The target is a small secreted protein from the leotiomyceta fungi, and the sequence shown may be one domain of it. Its site consists mainly of β-strands and neighbouring loops, which a helical minibinder of 94 residues meets with helices 1 and 3.

Target sequence: MQFSTTVLAILATAGTSFAAPAPVPDVAVSKMVSNAQWTIRDFKRQCANGSCSFTYAIDNGATVTGCAYSVAANGGKSADQTDYSNIKCGDYTIGSGWSGQFGPGNGFTTLSVVDSSRKIIYPSYSDATIANAGNGPVKPDQSYTPAQL

Starting binder: NLPVRMKKELFEKIKEYVERLIEELKEFAEEKGVDEEVLENAIEMVLDVFEEAKEYKEEYVGDPDVSVDAFREQMFAFYIELMEIRLTFKLKNQ

Backbone model:
Amino acid sequence: MQFSTTVLAILATAGTSFAAPAPVPDVAVSKMVSNAQWTIRDFKRQCANGSCSFTYAIDNGATVTGCAYSVAANGGKSADQTDYSNIKCGDYTIGSGWSGQFGPGNGFTTLSVVDSSRKIIYPSYSDATIANAGNGPVKPDQSYTPAQL
Amino acid sequence: NLPVRMKKELFEKIKEYVERLIEELKEFAEEKGVDEEVLENAIEMVLDVFEEAKEYKEEYVGDPDVSVDAFREQMFAFYIELMEIRLTFKLKNQ
Repeated sequence: MQFSTTVLAILATAGTSFAAPAPVPDVAVSKMVSNAQWTIRDFKRQCANGSCSFTYAIDNGATVTGCAYSVAANGGKSADQTDYSNIKCGDYTIGSGWSGQFGPGNGFTTLSVVDSSRKIIYPSYSDATIANAGNGPVKPDQSYTPAQL
Repeated sequence: NLPVRMKKELFEKIKEYVERLIEELKEFAEEKGVDEEVLENAIEMVLDVFEEAKEYKEEYVGDPDVSVDAFREQMFAFYIELMEIRLTFKLKNQ
């Protein structure tokens, strides 16, 4: 289950709910895109000398696409906290944002992974989860239901 | 009451981020020449998530059956939704 597919947040996108409106019909069929799951495999971020390398694979159920790229510290942020965009990985375009909003040790990285058909997932990894993987990939692998942009 | 104060503090971090995110979207839109209607739609999506966070806070901030840890996890979920809006907006308009 991906953060972007949090049912409470999506259903409450009716967002007008000061008075308990009934915008969610009991018989409504889900309108979410229900295609094959995409799995991010072997996500790894390793940082040294002002740079972080990223390696992982994107498995859309039919094709496994390998990704590898590096990000340098920028804008007064360490490399692991540096946002980036427009990274190309086969058929996919990758973006990322990091947040330390919840204080030291509670940082998160969220990716955008979009293919040429404009299907997208938002994998998310806490700094703690990455650190616990040490020099290896984050396990277990996680699967996400792509949304249509 | 310490748990109530801790939950309120967590919610204030979401509010703070929402305010900064709206300013960031506006600055990005000005820099990239993003159409006003596209920007307004993105801001509306942000404000919708914030309304959900406010409703959650109002319902559960004083609820002893909702732990500080559970409250924090829900605030993280709202924060991730806001980050998705940010990433998608920049992706579509860069």

All structures and effects described here are model predictions, plausible but untested by experiment. Each candidate is made from, and compared with, the best design so far.

If the binder undergoes L10→I and I14→L, its complex with the target is predicted to form about as readily. Both helix 1 residues originally rest against target F102. In a shifted pose, binder I10 only grazes F102 and L14 grazes target Q101, suggesting that the original contacts contribute little. The starting design is retained.

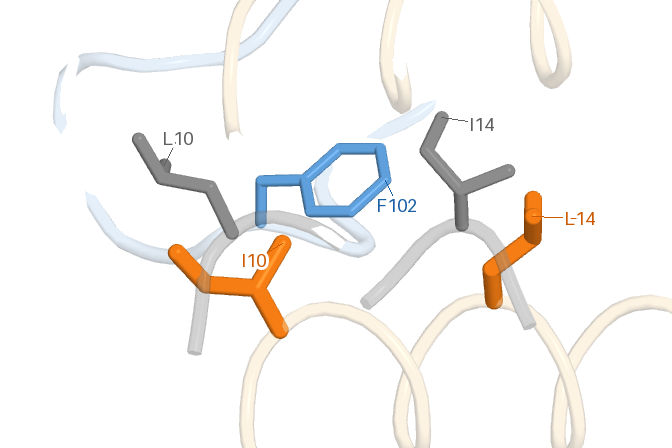
L10→I and I14→L beside target F102, with old side chains gray, new ones orange and target residues blue. Throughout, dashed lines are the polar contacts of just the one model drawn; only those that persist from model to model count as bonds in the text.

Predicted affinity after E16→D and T88→V stands far below that of the starting design, and the binder cannot be placed reliably. Binder E16 only brushes target Q101, whereas T88, on helix 3, hydrogen-bonds to target Y122. Valine lacks the necessary hydroxyl, a plausible cause, although the substitutions are not separated.

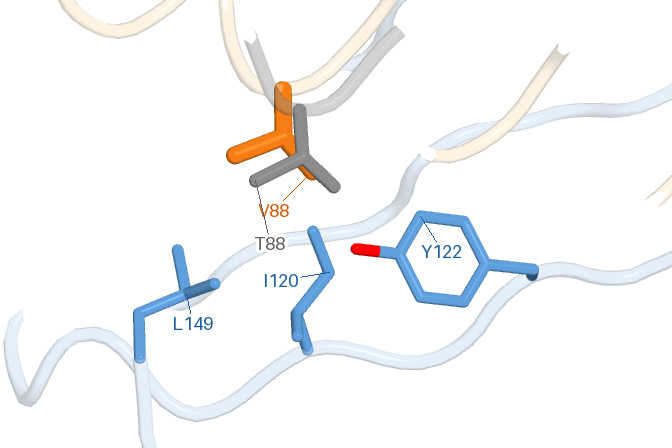
T88→V with target I120, Y122 and L149.

If F76→K and E84→K are applied to helix 3, binding is expected to go up sharply. Position 76 still lies against target F102 and F108, and position 84 against target Y122, while the binder moves and its Y17 leaves target Q101. The added positive charge may help, but the contacts do not explain the gain. Both substitutions are carried forward.

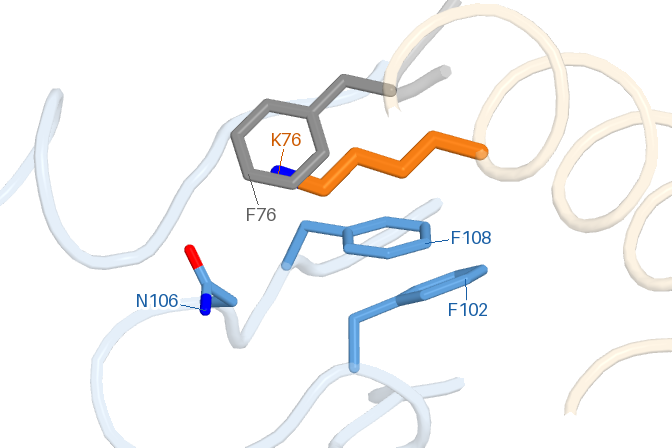
F76→K with target F102, N106 and F108.

With E16→Q in helix 1, the modelled complex forms less readily. The binder repositions, and the neutral glutamine loses the glutamate's faint contact with target Q101. So marginal a contact hardly accounts for the decline. E16 stays.

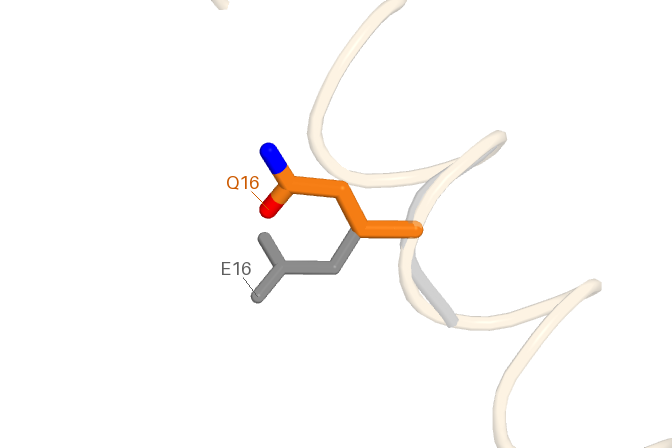
E16→Q, with the old binder superimposed on the new pose and no target residue near enough to draw.

Computed affinity after K92→L and Q94→S stands above that of the best design so far. Near the end of helix 3, K92 lies against target L149, whereas leucine only skims target R118 and L149. The terminal residue gives up its light contact with target S85 and N86. As the pose adjusts, binder M45 meets target I10, so the benefit may be indirect. Both substitutions are kept.

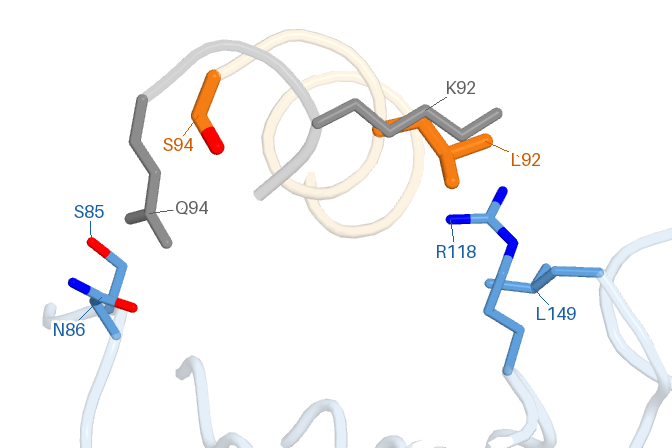
K92→L and Q94→S with target S85, N86, R118 and L149.

If M83→D and T88→I are applied to helix 3, predicted binding falls steeply, and no dependable pose emerges. Binder M83 covers target G97 and T110, where an aspartate would probably be costly to bury. Isoleucine, like valine, cannot reproduce the hydrogen bond from T88 to target Y122. Either could be responsible, and neither is kept.

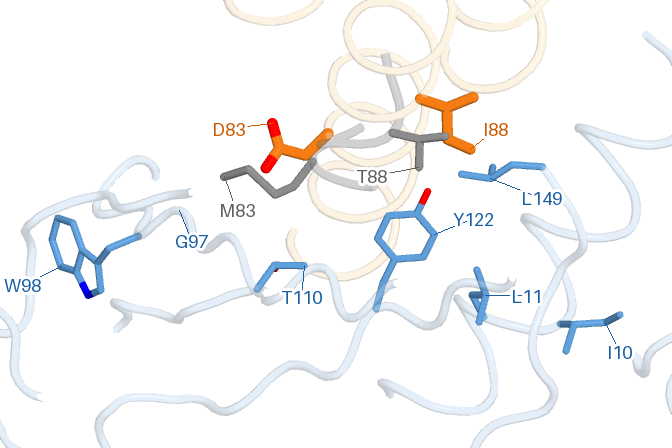
M83→D and T88→I with target residues including G97, T110 and Y122.

If the binder undergoes K13→G and I80→M, the complex is expected to form less readily. On helix 3, methionine extends the contact with target F108 to T110 and S124. On helix 1, glycine preserves the backbone hydrogen bond to target Q101 but loses the packing against Q101 and F102. The binder shifts, and its L10 and M75 also leave F102. These losses may outweigh the added contacts, and the candidate is dropped.

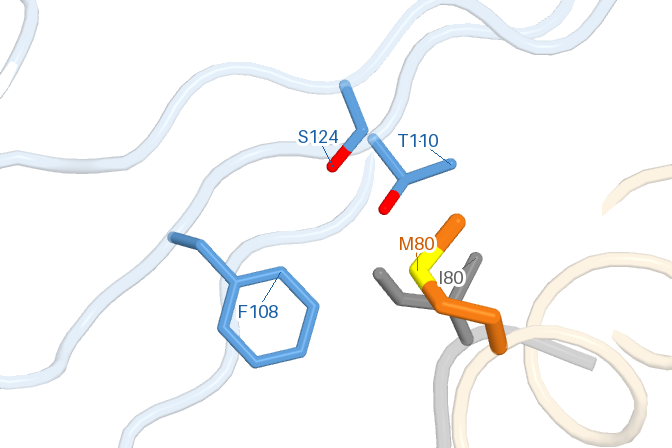
I80→M with target F108, T110 and S124.

Modelled affinity after K13→Y and L92→W stands far below that of the best design so far. Tyrosine stays against target Q101 but loses the backbone hydrogen bond and target F102, while tryptophan finds no lasting partner. Binder Y79 also loses its hydrogen bond to target S99 in the altered pose. One or both bulky rings may unsettle the fit, and the pair is discarded.

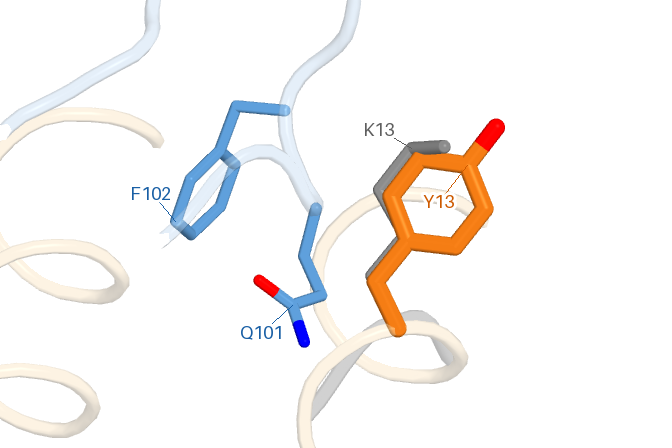
K13→Y with target Q101 and F102.

If K84→I is applied alone, binding is predicted to go down sharply. The lysine lies against target L11 and Y122; isoleucine keeps Y122 and reaches target F3 as the binder moves. Lysine's charge or flexible length therefore appears to matter, although no salt bridge is seen. K84 remains.

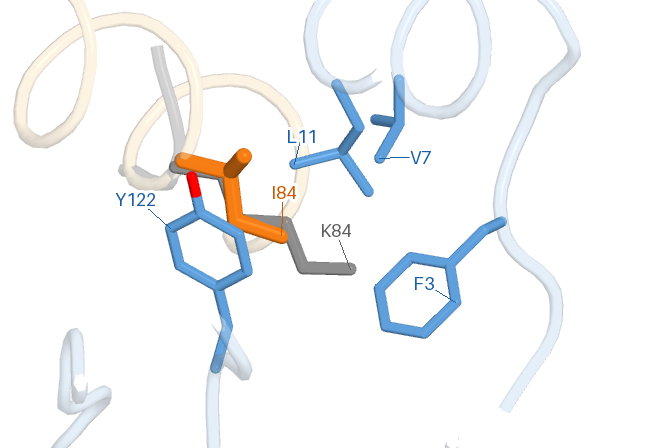
K84→I with target F3, V7, L11 and Y122.

With Y79→D in helix 3, the complex is computed to form more readily. Like tyrosine, aspartate hydrogen-bonds to target S99 and contacts F102 and F108, but it adds a hydrogen bond to target Q101. Binder I14 and Y17 regain F102 and Q101, respectively, while K13 and R20 lose their hydrogen bonds to Q101. A compact acceptor seems to suit this polar spot, and D79 is carried forward.

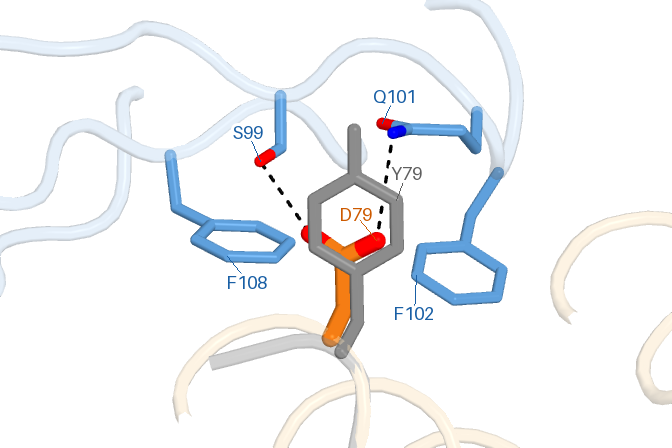
Y79→D with target S99, Q101, F102 and F108.

Predicted affinity after Y17→A stands roughly level with that of the best design so far. Even alanine reaches target Q101 from helix 1. Binder D79 loses its hydrogen bond to Q101, perhaps offset as K13 and R20 recover theirs and K76 bonds to target N106. The ring appears dispensable, but the substitution is not adopted.

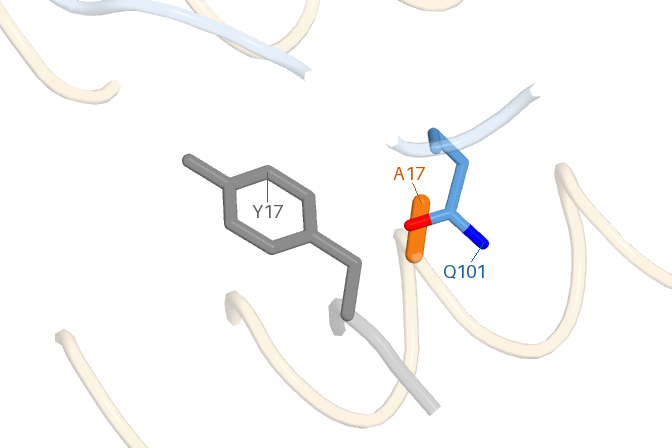
Y17→A with target Q101.

If E52→W and L87→R are applied, modelled binding drops greatly. On helix 2, position 52 merely trades a glancing contact with target Q2 for one with T5. On helix 3, L87 sits across target S96, T110, L111 and S112, whereas arginine retains only S96, hydrogen-bonding to its backbone. The displaced binder also loses the salt bridge from its R86 to target D83. Disruption along the strands is the likelier cause, and neither substitution is kept.

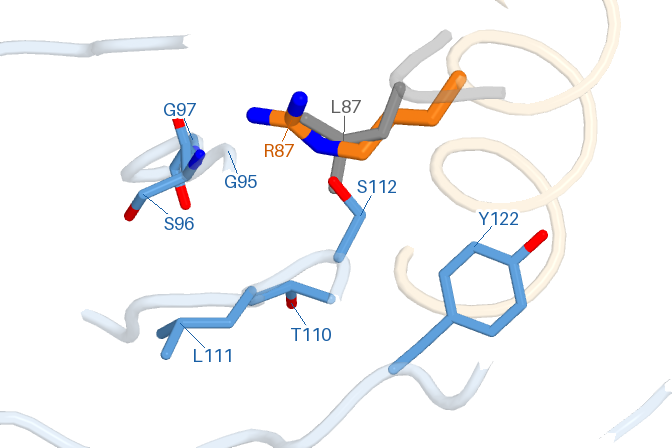
L87→R with target residues including S96, T110, L111 and S112.

If helix 3 undergoes E81→M and L91→V, the complex is predicted to form less readily. Position 81 leaves target F3 and scarcely reaches target A12, while the shorter valine still meets target V114. Binder N41, A42 and M45 settle against F3 in a changed pose. The contacts single out neither substitution, and both are set aside.

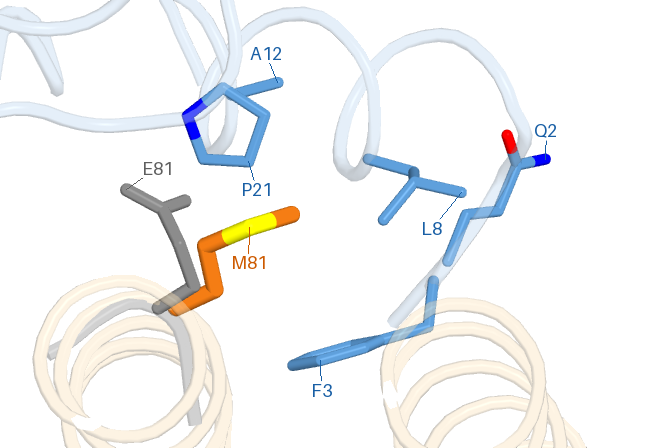
E81→M with target Q2, F3, L8, A12 and P21.

Expected affinity after M75→I and R86→T, both in helix 3, stands far below that of the best design so far. Isoleucine maintains the contact with target F102, but short, neutral threonine cannot replace the salt bridge to target D83. The binder also moves, drawing its K13 off target Q101 and its I14 off F102. The lost charge pair is a likely contributor, though not tested alone. The candidate is rejected.

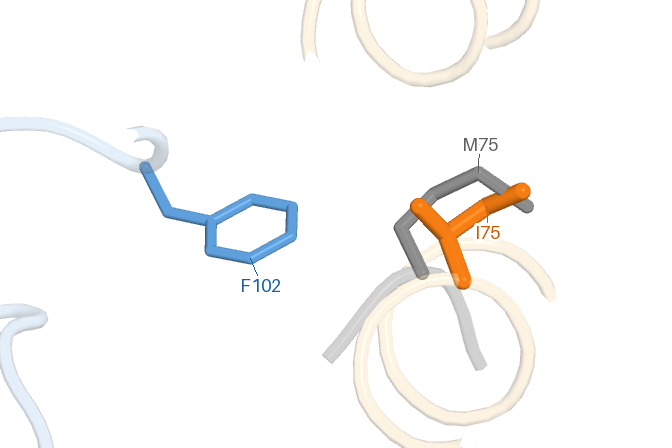
M75→I with target F102.

If M45→L is applied to helix 2, predicted binding stays essentially flat. The methionine has no consistent target partner at this stage, and leucine reaches target F3 in an adjusted pose. This hydrophobic contact seems to add little, so M45 is retained.

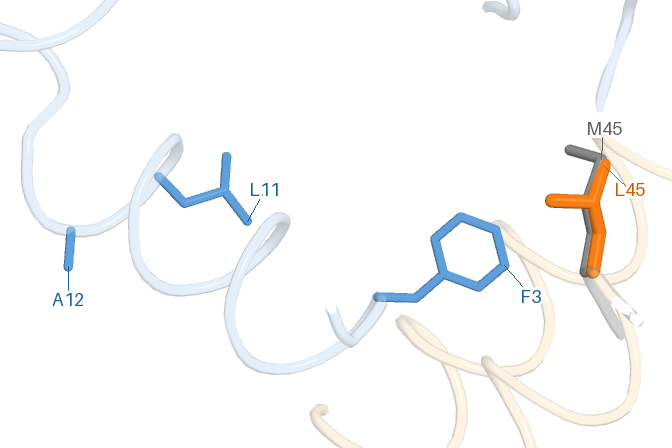
M45→L with target F3, L11 and A12.

With R72→Y and K76→I in helix 3, the modelled complex forms about as readily. As the binder resettles, position 72 exchanges a faint contact with target N106 for packing against target F102. Isoleucine keeps target F102 and F108 and adds L8. Charge at position 76 thus seems unnecessary, at least alongside Y72. Neither substitution is adopted.

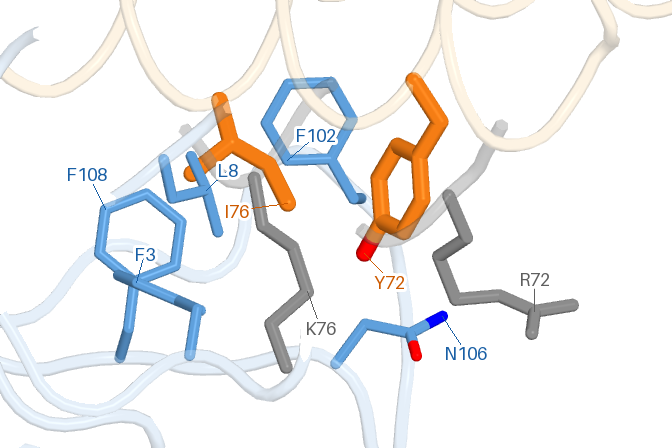
R72→Y and K76→I with target F3, L8, F102, N106 and F108.

Computed affinity after I14→R and K84→M stands far below that of the best design so far. Arginine still meets target F102, and methionine keeps target Y122 but loses L8. Binder K13 comes away from target Q101 and F102, and D79 loses its hydrogen bond to target S99. The result fits a preference for lysine at position 84, though arginine may also disturb helix 1. Both substitutions are discarded.

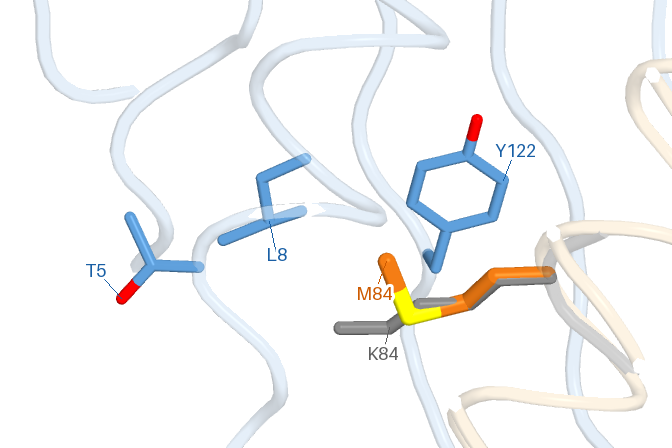
K84→M with target T5, L8 and Y122.

The best design overall carries F76→K, Y79→D, E84→K, K92→L and Q94→S. Its interface is modelled with confidence, and its predicted binding is far better than that of the starting design.

Final binder: NLPVRMKKELFEKIKEYVERLIEELKEFAEEKGVDEEVLENAIEMVLDVFEEAKEYKEEYVGDPDVSVDAFREQMKAFDIELMKIRLTFKLLNS

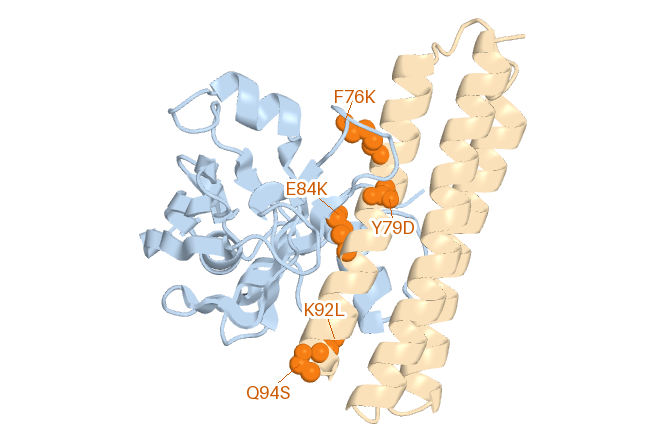
The final complex, with the target pale blue, the binder pale orange and side chains that differ from the start as orange spheres.

The predictions favor an interface carried by helix 3. Single substitutions give the clearest evidence: aspartate is preferred to tyrosine at binder position 79, beside target S99 and Q101, and lysine to isoleucine at 84, against target Y122. Paired substitutions suggest keeping hydrophobic M83 and L87 over the target's strands, positive R86 opposite target D83, and the hydroxyl of T88 for Y122. They more tentatively support nonpolar M75, I80 and L91 against target F102, F108 and V114, respectively, and K13 beside the target's Q101–F102 loop.

Binder positions 10, 17, 45, 72 and 76 tolerate the substitutions tried, as does 14 when it stays aliphatic. The predictions argue against neutralizing E16 or K84 and, with less certainty about individual causes, against charge at 83 or 87, nonpolar residues at 88 and loss of the R86 salt bridge. Extra hydrophobic contact with the target's N-terminal segment does not by itself ensure better predicted binding.